Reading a nanobody interface on a DUF7684 family protein

A tryptophan on a helix, with aspartates and a leucine for neighbours, was the most distinctive residue of this site. The target was a DUF7684 family protein from Brevundimonas, possibly a single domain of it, and the binder was a nanobody (VHH) of 114 residues. Every structure and outcome here was predicted by computation, and none came from an assay.

Target sequence: MKVSYLHLPAGGEVPAVGPNEPFKAIVVAEQAVDQDWRAAVSRWLVSTGCLYMMAWGVECASWDDSVDWACLHARDFADLADYENLVMTTWHEQEALAEAFWFAGHCAHHPAVALNTTLIVHISSDERREELLRLYDEAQRD

Starting binder: QVQLVETGGGLVQPGGSLRLSCTASGFTFDKRFMTWYRQAPGKQRELVAVIDSKGTESNYTDSVRGRFTISRDNTKNMVYLQMNSLKPEDTAVYYCNVLSSVSWGQGTQVTVSS

Predicted starting complex, target first:
């Protein structure tokens, strides 16, 4: 299992490349964002191989909806009969971030594809790479 | 458990109409996108329509756009498919589902024939 961290300030430049393999994403949203920017990030996630997205934090249900629509549009709607390309989504309200991290490591399984890479997408003004990676690792020991 | 019960299928002539209904349970209905799929004999199941969790936006496969309408009633945990201007090519078993679910109901047969 490989875990990596991406700091992405609200409205920041959306990356051009991703993990280069199917992956899970955990969107840790600490800032409210513009709807069009959220859609651009969601399209980036789907286009770079995200097959399971878990949202926690500010407007997490909107992140879930945004990725669902990005998946449908990326498949030109008609291609979603194949489970191997279905993007799973969840959002995690009223729970601690550690609980969402635990879910990502223990429950977030794709029905058709083994997902061995997890990307933490941290939507925040401040970068907290070491703290979030430590919290993720600690959450897996429960 | 996700449970899905489809009703409203039947035999209809070309150009006719049917309304399919789906009762859904075992998940938080008003938080999930809902879908209709169909499967014709010898073909793969295909996505026909999708509606977002609040019923504010929907989309359709090209072959049914303008003829079919998906809708939902979150107070009754129901999703519907209104099918107008039916064609023989619409003959299939129709299934509702929650987006990204692997559990399926029995479906409801729609047959469009003279």

Residues were numbered sequentially along each chain, without an antibody numbering scheme. On the target, the site took in helical residues (D65, D68, W69, L72, R75 and Y83), the loop from F77 to D82, and the strand residues T89 and W91. All mutations were in the binder. Each design was built from the running best, initially the starting binder, and compared with it.

1. The first design carried D52L in CDR2, where the aspartate had rested against the target's W69. The mutation was expected to hurt binding severely and was dropped. The complex could not be placed with confidence, so there were no new contacts to read. Leucine might seem a natural partner for tryptophan, but the target's acidic D65 lay nearby, and a bulkier, nonpolar side chain may have suited that spot poorly.

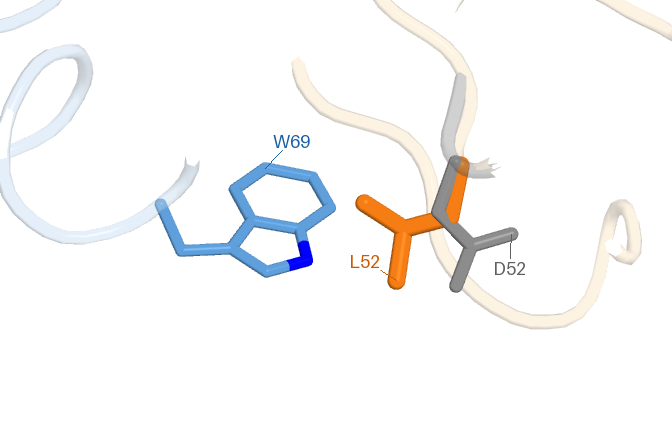
D52L, laid onto the earlier design's pose beside target W69, with the old side chain in gray, the new one in orange and target residues in blue. The close-ups each come from a single predicted structure, whose polar contacts are dashed; the description keeps to bonds found in a majority of the models.

2. S100N changed a CDR3 serine that had lain against target L86 and M88 and hydrogen-bonded to the backbone of V87. This was expected to help, and the design became the running best. The asparagine kept the L86 contact and hydrogen-bonded to target R75 instead. Binder L99 gained a contact with target L72, while binder L47 lost target L80 and binder W104 lost its hydrogen bond to target Y83. A polar side chain with more reach probably suited the position, although so many shifts made the cause hard to assign.

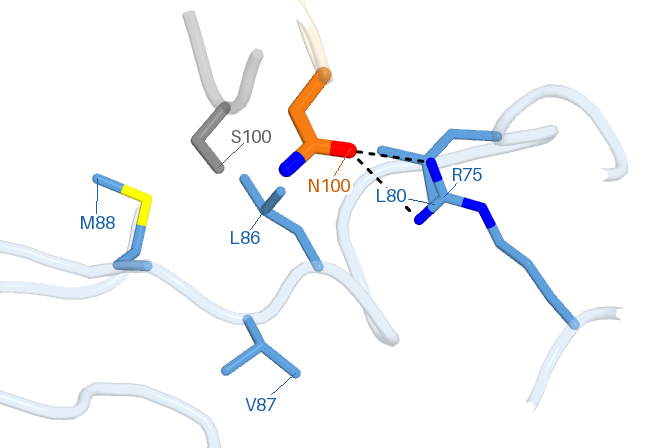
S100N with target R75, L80, L86, V87 and M88.

3. F33R/L99A altered both CDR1 and CDR3. The phenylalanine had lain across target D65, D68, W69 and L72, and the leucine against D68 and L72. The pair was expected to hurt badly and was discarded. No reliable arrangement of the complex emerged. Arginine could in principle pair with the aspartates, but giving up an aromatic ring and most of a leucine probably stripped the helix of its nonpolar cover. The blame could not be divided between the two mutations.

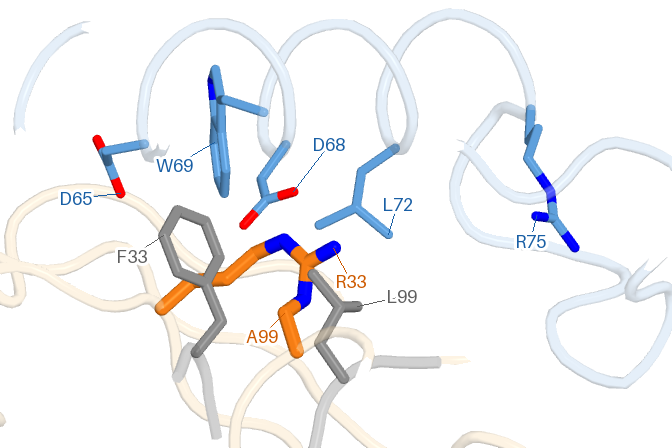
F33R/L99A with target D65, D68, W69, L72 and R75.

4. In K31R/V102I, the CDR1 lysine had leaned on target W91 and the CDR3 valine on target Y83. Together the mutations were expected to help, and both entered the running best. The arginine stayed against W91 and added a hydrogen bond to its backbone, while the isoleucine reached target L80 as well as Y83. The binder's framework residue Y37 gained a hydrogen bond to the backbone of target F77, and binder V50 lost touch with target L72. Each mutation extended an existing contact, so either or both could have supplied the gain.

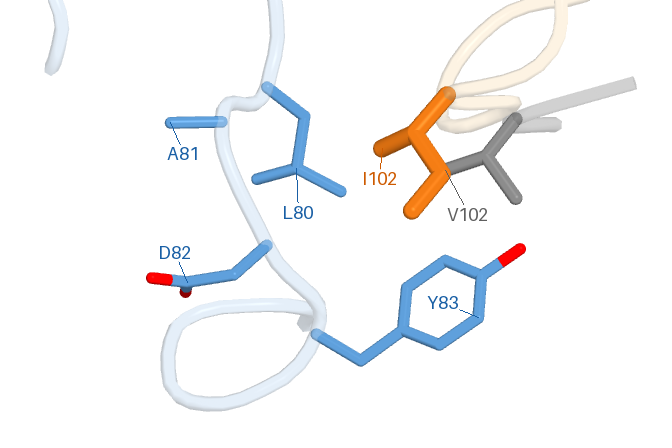
V102I with target L80, A81, D82 and Y83.

5. I102G removed the side chain that had just been sitting against target L80 and Y83. The change was expected to hurt, so the isoleucine stayed. Glycine only grazed Y83, and binder Y37 lost its bond to the target's F77 backbone, although binder V50 regained target L72. The likely lesson was that this patch needed a nonpolar side chain to fill it. Glycine may also have made CDR3 more flexible.

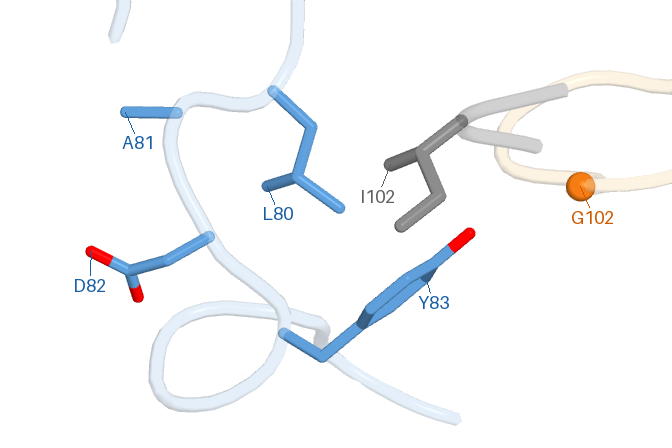
I102G with target L80, A81, D82 and Y83.

6. D52N returned to the CDR2 aspartate, which in the running best sat close to another negative charge, target D65. The amide was expected to help and was carried forward. It hydrogen-bonded to D65, and binder E57 gained a hydrogen bond to target W69. Asparagine is nearly the same size as aspartate, but it is neutral and can donate a hydrogen bond. It probably turned a repulsion into an attraction without adding bulk, which the leucine of design 1 could not do.

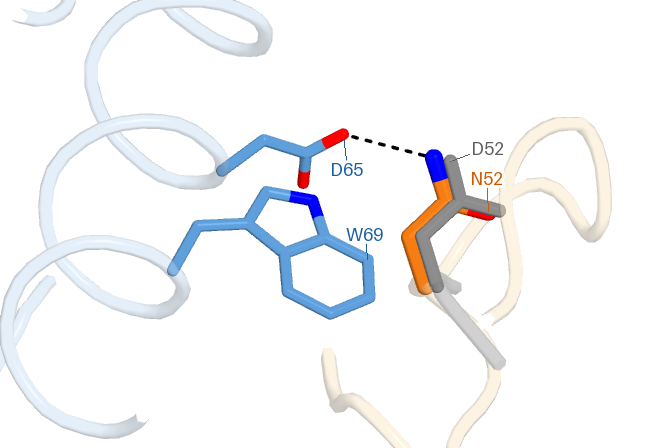
D52N with target D65 and W69.

7. K54R exchanged one positive residue for another in CDR2, where the lysine had only brushed target A61. It was expected to make little difference, and the running best stood. The arginine did form a salt bridge with target D65. Such pairs often gain little at the edge of an interface, where water competes for both charges, and that may have been the case here.

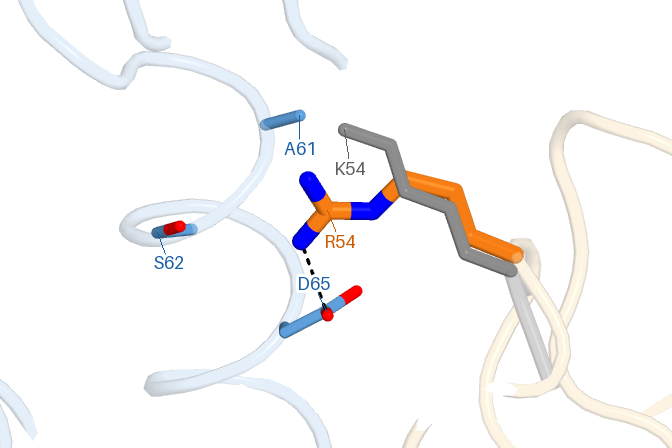
K54R with target A61, S62 and D65.

8. D30S/E57D changed a CDR1 aspartate at the fringe of target W91 and a CDR2 glutamate that both lay against and hydrogen-bonded to target W69. Binding was expected to stay much the same, and neither mutation was kept. The serine remained marginal, while the shorter aspartate touched W69 without the hydrogen bond. That bond therefore seemed to be worth little, unless D30S had offset its loss.

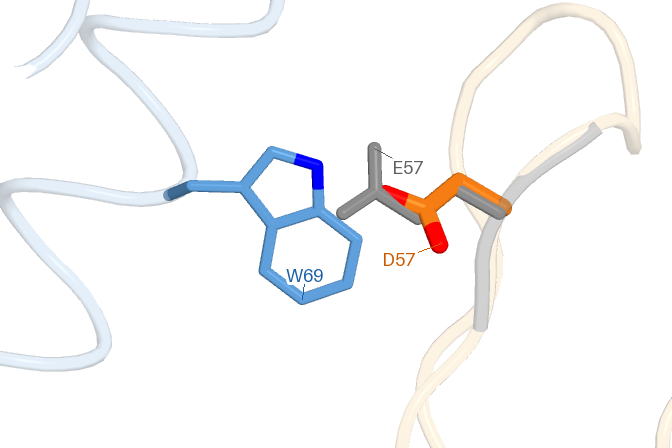
E57D with target W69.

9. R31Y/S58L replaced the CDR1 arginine, with its packing and backbone hydrogen bond at target W91, and a CDR2 serine that had scarcely met target W69. This combination was expected to hurt and was set aside. The tyrosine lay against W91 but made no hydrogen bond, and the leucine was as peripheral as the serine. Binder E57 ended up near the like charge of target D65, and binder V50 lost target F77. The missing backbone bond was a plausible cause, though S58L could have contributed.

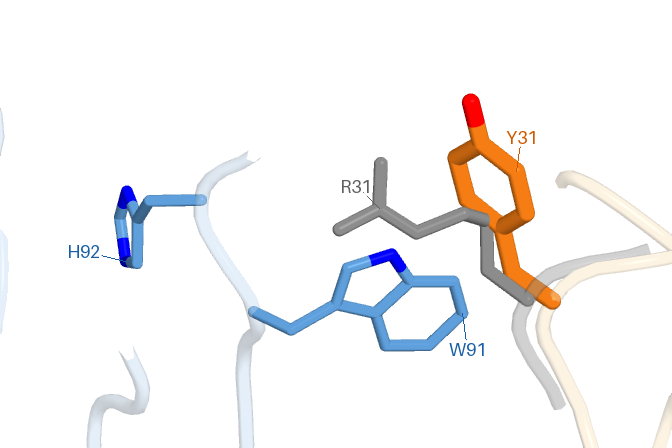
R31Y with target W91 and H92.

10. R31G/V50P paired another replacement of that arginine, the partner of target W91, with a change to the CDR2 valine that had rested on target W69 and F77. The two were expected to hurt heavily, and the running best was retained. Glycine hardly reached W91. Proline touched W69 and L72 but no longer F77, and binder Y37 lost its bond to the F77 backbone. Losing the arginine probably weakened one end of the interface, while proline, which lacks a backbone NH, may have distorted the binder's strand.

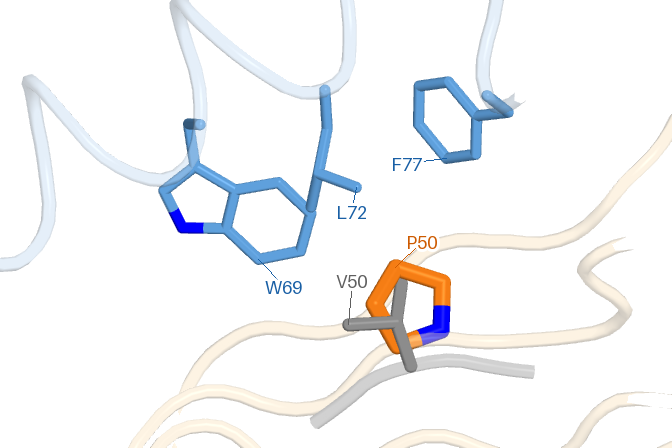
V50P with target W69, L72 and F77.

11. N52H put a ring in place of the asparagine that had hydrogen-bonded to target D65. It was expected to hurt greatly, so the asparagine remained. Histidine still bonded to D65 and also pressed against it, but the whole binder shifted. Binder Y37 and E57 lost their hydrogen bonds to target F77 and W69, while binder V50 reached target L72 and binder N100 bonded to the target's V87 backbone. Taken with the leucine result, this suggested that position 52 had little room, and that a hydrogen bond could not make up for excess size.

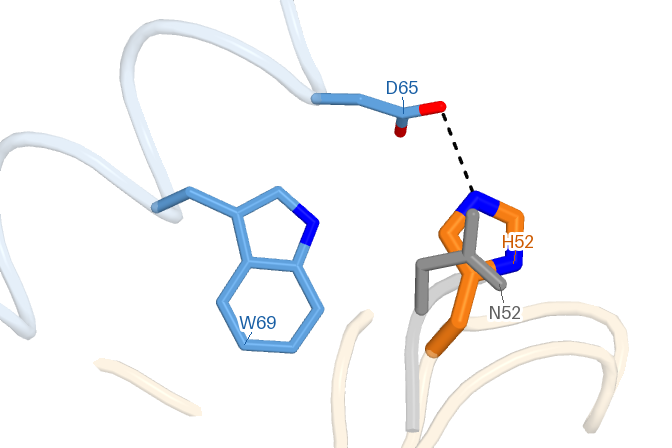
N52H with target D65 and W69.

12. S58T added a methyl group to the CDR2 serine at the margin of target W69. It was expected neither to help nor to hurt appreciably, and it was not adopted. Threonine made equally faint contact, and binder E57 again sat near target D65. The position appeared too far out for so small a change to matter.

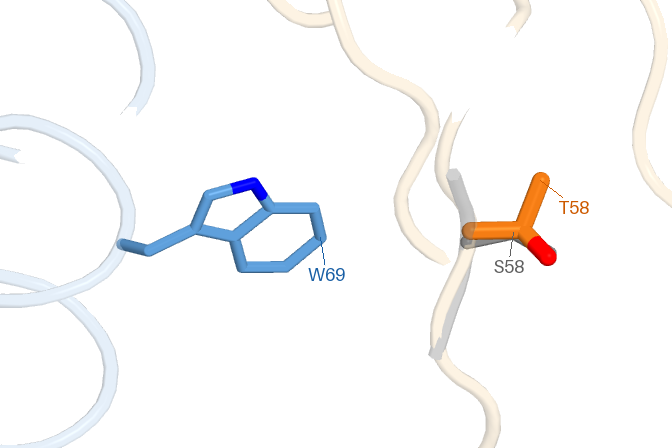
S58T with target W69.

13. S58T/L99M combined the same mutation, at the edge of target W69, with a change to the CDR3 leucine that had covered target D68 and L72. No real change in binding was expected, and the running best stayed in place. Methionine made the same contacts as leucine, threonine remained peripheral, and binder E57 lay close to target D65. Position 99 seemed to accept either of these similarly sized nonpolar side chains.

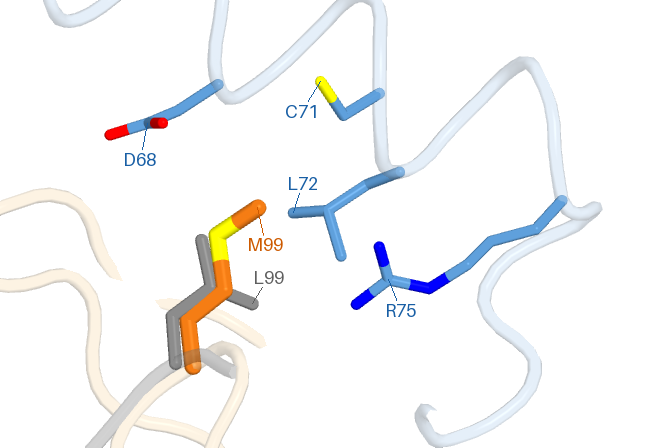
L99M with target D68, C71, L72 and R75.

14. S53K/I102Y altered a CDR2 serine that had only skimmed target D65 and W91, along with the CDR3 isoleucine resting on target Y83. The design was expected to hurt binding and went no further. Its new contacts looked attractive: the lysine formed salt bridges with target D64, D65 and D68 and lay against W91, while the tyrosine kept Y83 and bonded to the L80 backbone. Binder N52 also met target W69. However, binder Y37 traded the target's F77 backbone for D79, and binder L99 lost target D68. The contacts did not clearly explain the outcome, though the cost of burying charge or fitting a larger ring may have played a part.

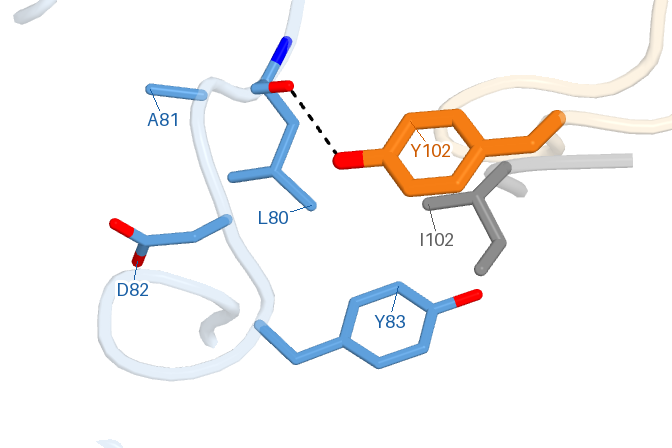
I102Y with target L80, A81, D82 and Y83.

15. F33H/N100T changed the CDR1 phenylalanine spanning target D65, D68, W69 and L72, and the CDR3 asparagine that had bonded to target R75 and touched L80 and L86. These mutations were expected to hurt sharply, and both were abandoned. The binder could not be positioned with any confidence. As in design 3, a more polar residue had replaced F33, which hinted that the helix needed a nonpolar ring. Both designs carried a second mutation, however, so the case was not settled.

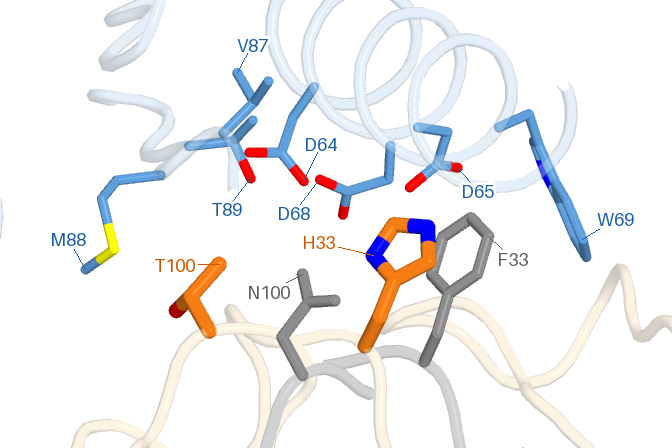
F33H/N100T with target D64, D65, D68, W69, V87, M88 and T89.

16. S58T/N100Q joined the mutation at the rim of target W69 to a lengthening of the CDR3 asparagine, which had engaged target R75, L80 and L86. The pair was expected to help, and it became the running best. Glutamine kept only the L86 contact, but binder Y37 now lay against target A78 and bonded to its backbone. Threonine stayed marginal, with binder E57 near target D65. Since S58T alone had made little difference in design 12, N100Q was the likely source of the gain. The R75 bond was evidently dispensable, and the longer amide may have let the framework settle against the target loop.

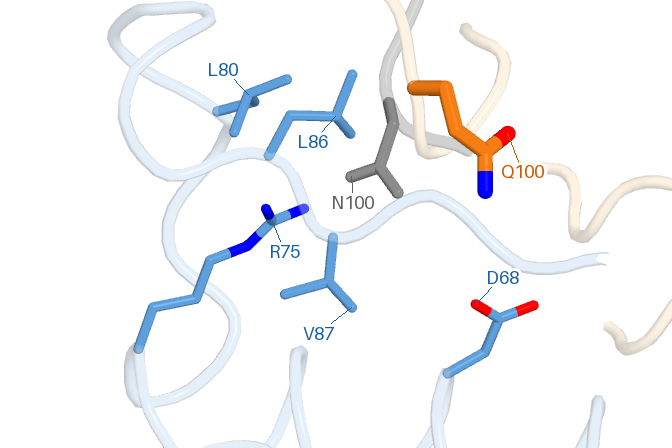
N100Q with target D68, R75, L80, L86 and V87.

17. V50F enlarged the CDR2 valine that had rested on target W69. The mutation was expected to hurt a great deal, and the valine was kept. Phenylalanine reached target L72 as well as W69, but binder Y37 lost both its packing and its hydrogen bond at target A78. The ring probably acted as a wedge, gaining a local contact while holding the framework away from the loop.

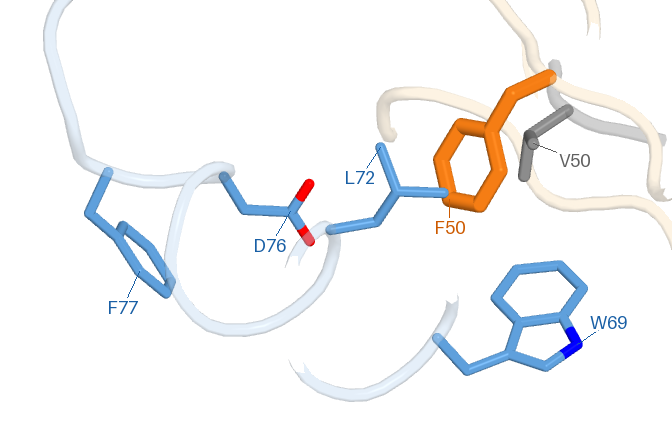
V50F with target W69, L72, D76 and F77.

The best design overall was design 16, which differed from the start by K31R/D52N/S58T/S100Q/V102I. It was predicted to bind far better than the starting binder, and its interface was modelled with confidence.

Final binder: QVQLVETGGGLVQPGGSLRLSCTASGFTFDRRFMTWYRQAPGKQRELVAVINSKGTETNYTDSVRGRFTISRDNTKNMVYLQMNSLKPEDTAVYYCNVLQSISWGQGTQVTVSS

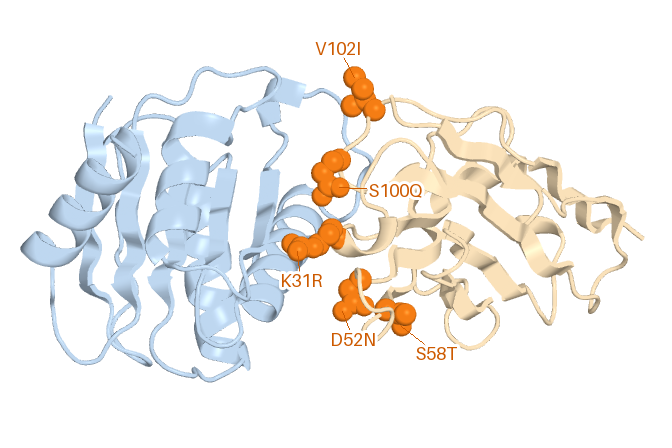
The final complex, with the target in pale blue, the binder in pale orange and the side chains that differ from the start as orange spheres.

On the target helix around W69 and L72, the predictions favored nonpolar cover of the right size: phenylalanine at binder position 33, valine at 50, and leucine or methionine at 99. Beside target D65 they favored a small, neutral hydrogen-bond donor, asparagine, at binder position 52. At one end of the site, arginine at binder position 31 held target W91 by its side chain and backbone, although it was never tested alone. At the other, isoleucine at binder position 102 filled the patch by target L80 and Y83, and glutamine at 100 lay against target L86. Binder Y37 bonded to the target backbone from F77 to D79, and several designs expected to hurt had loosened its hold on that loop.

The predictions disfavored a negative or bulky side chain at binder position 52, a large ring at 50 and glycine at 102. With less certainty, because the mutations came in pairs, they also disfavored polar replacements for F33, the loss of R31, proline at 50 and tyrosine at 102. The changes tried at binder positions 30, 54 and 57, and threonine at 58, offered little, and extra salt bridges to the target's aspartates brought no predicted gain.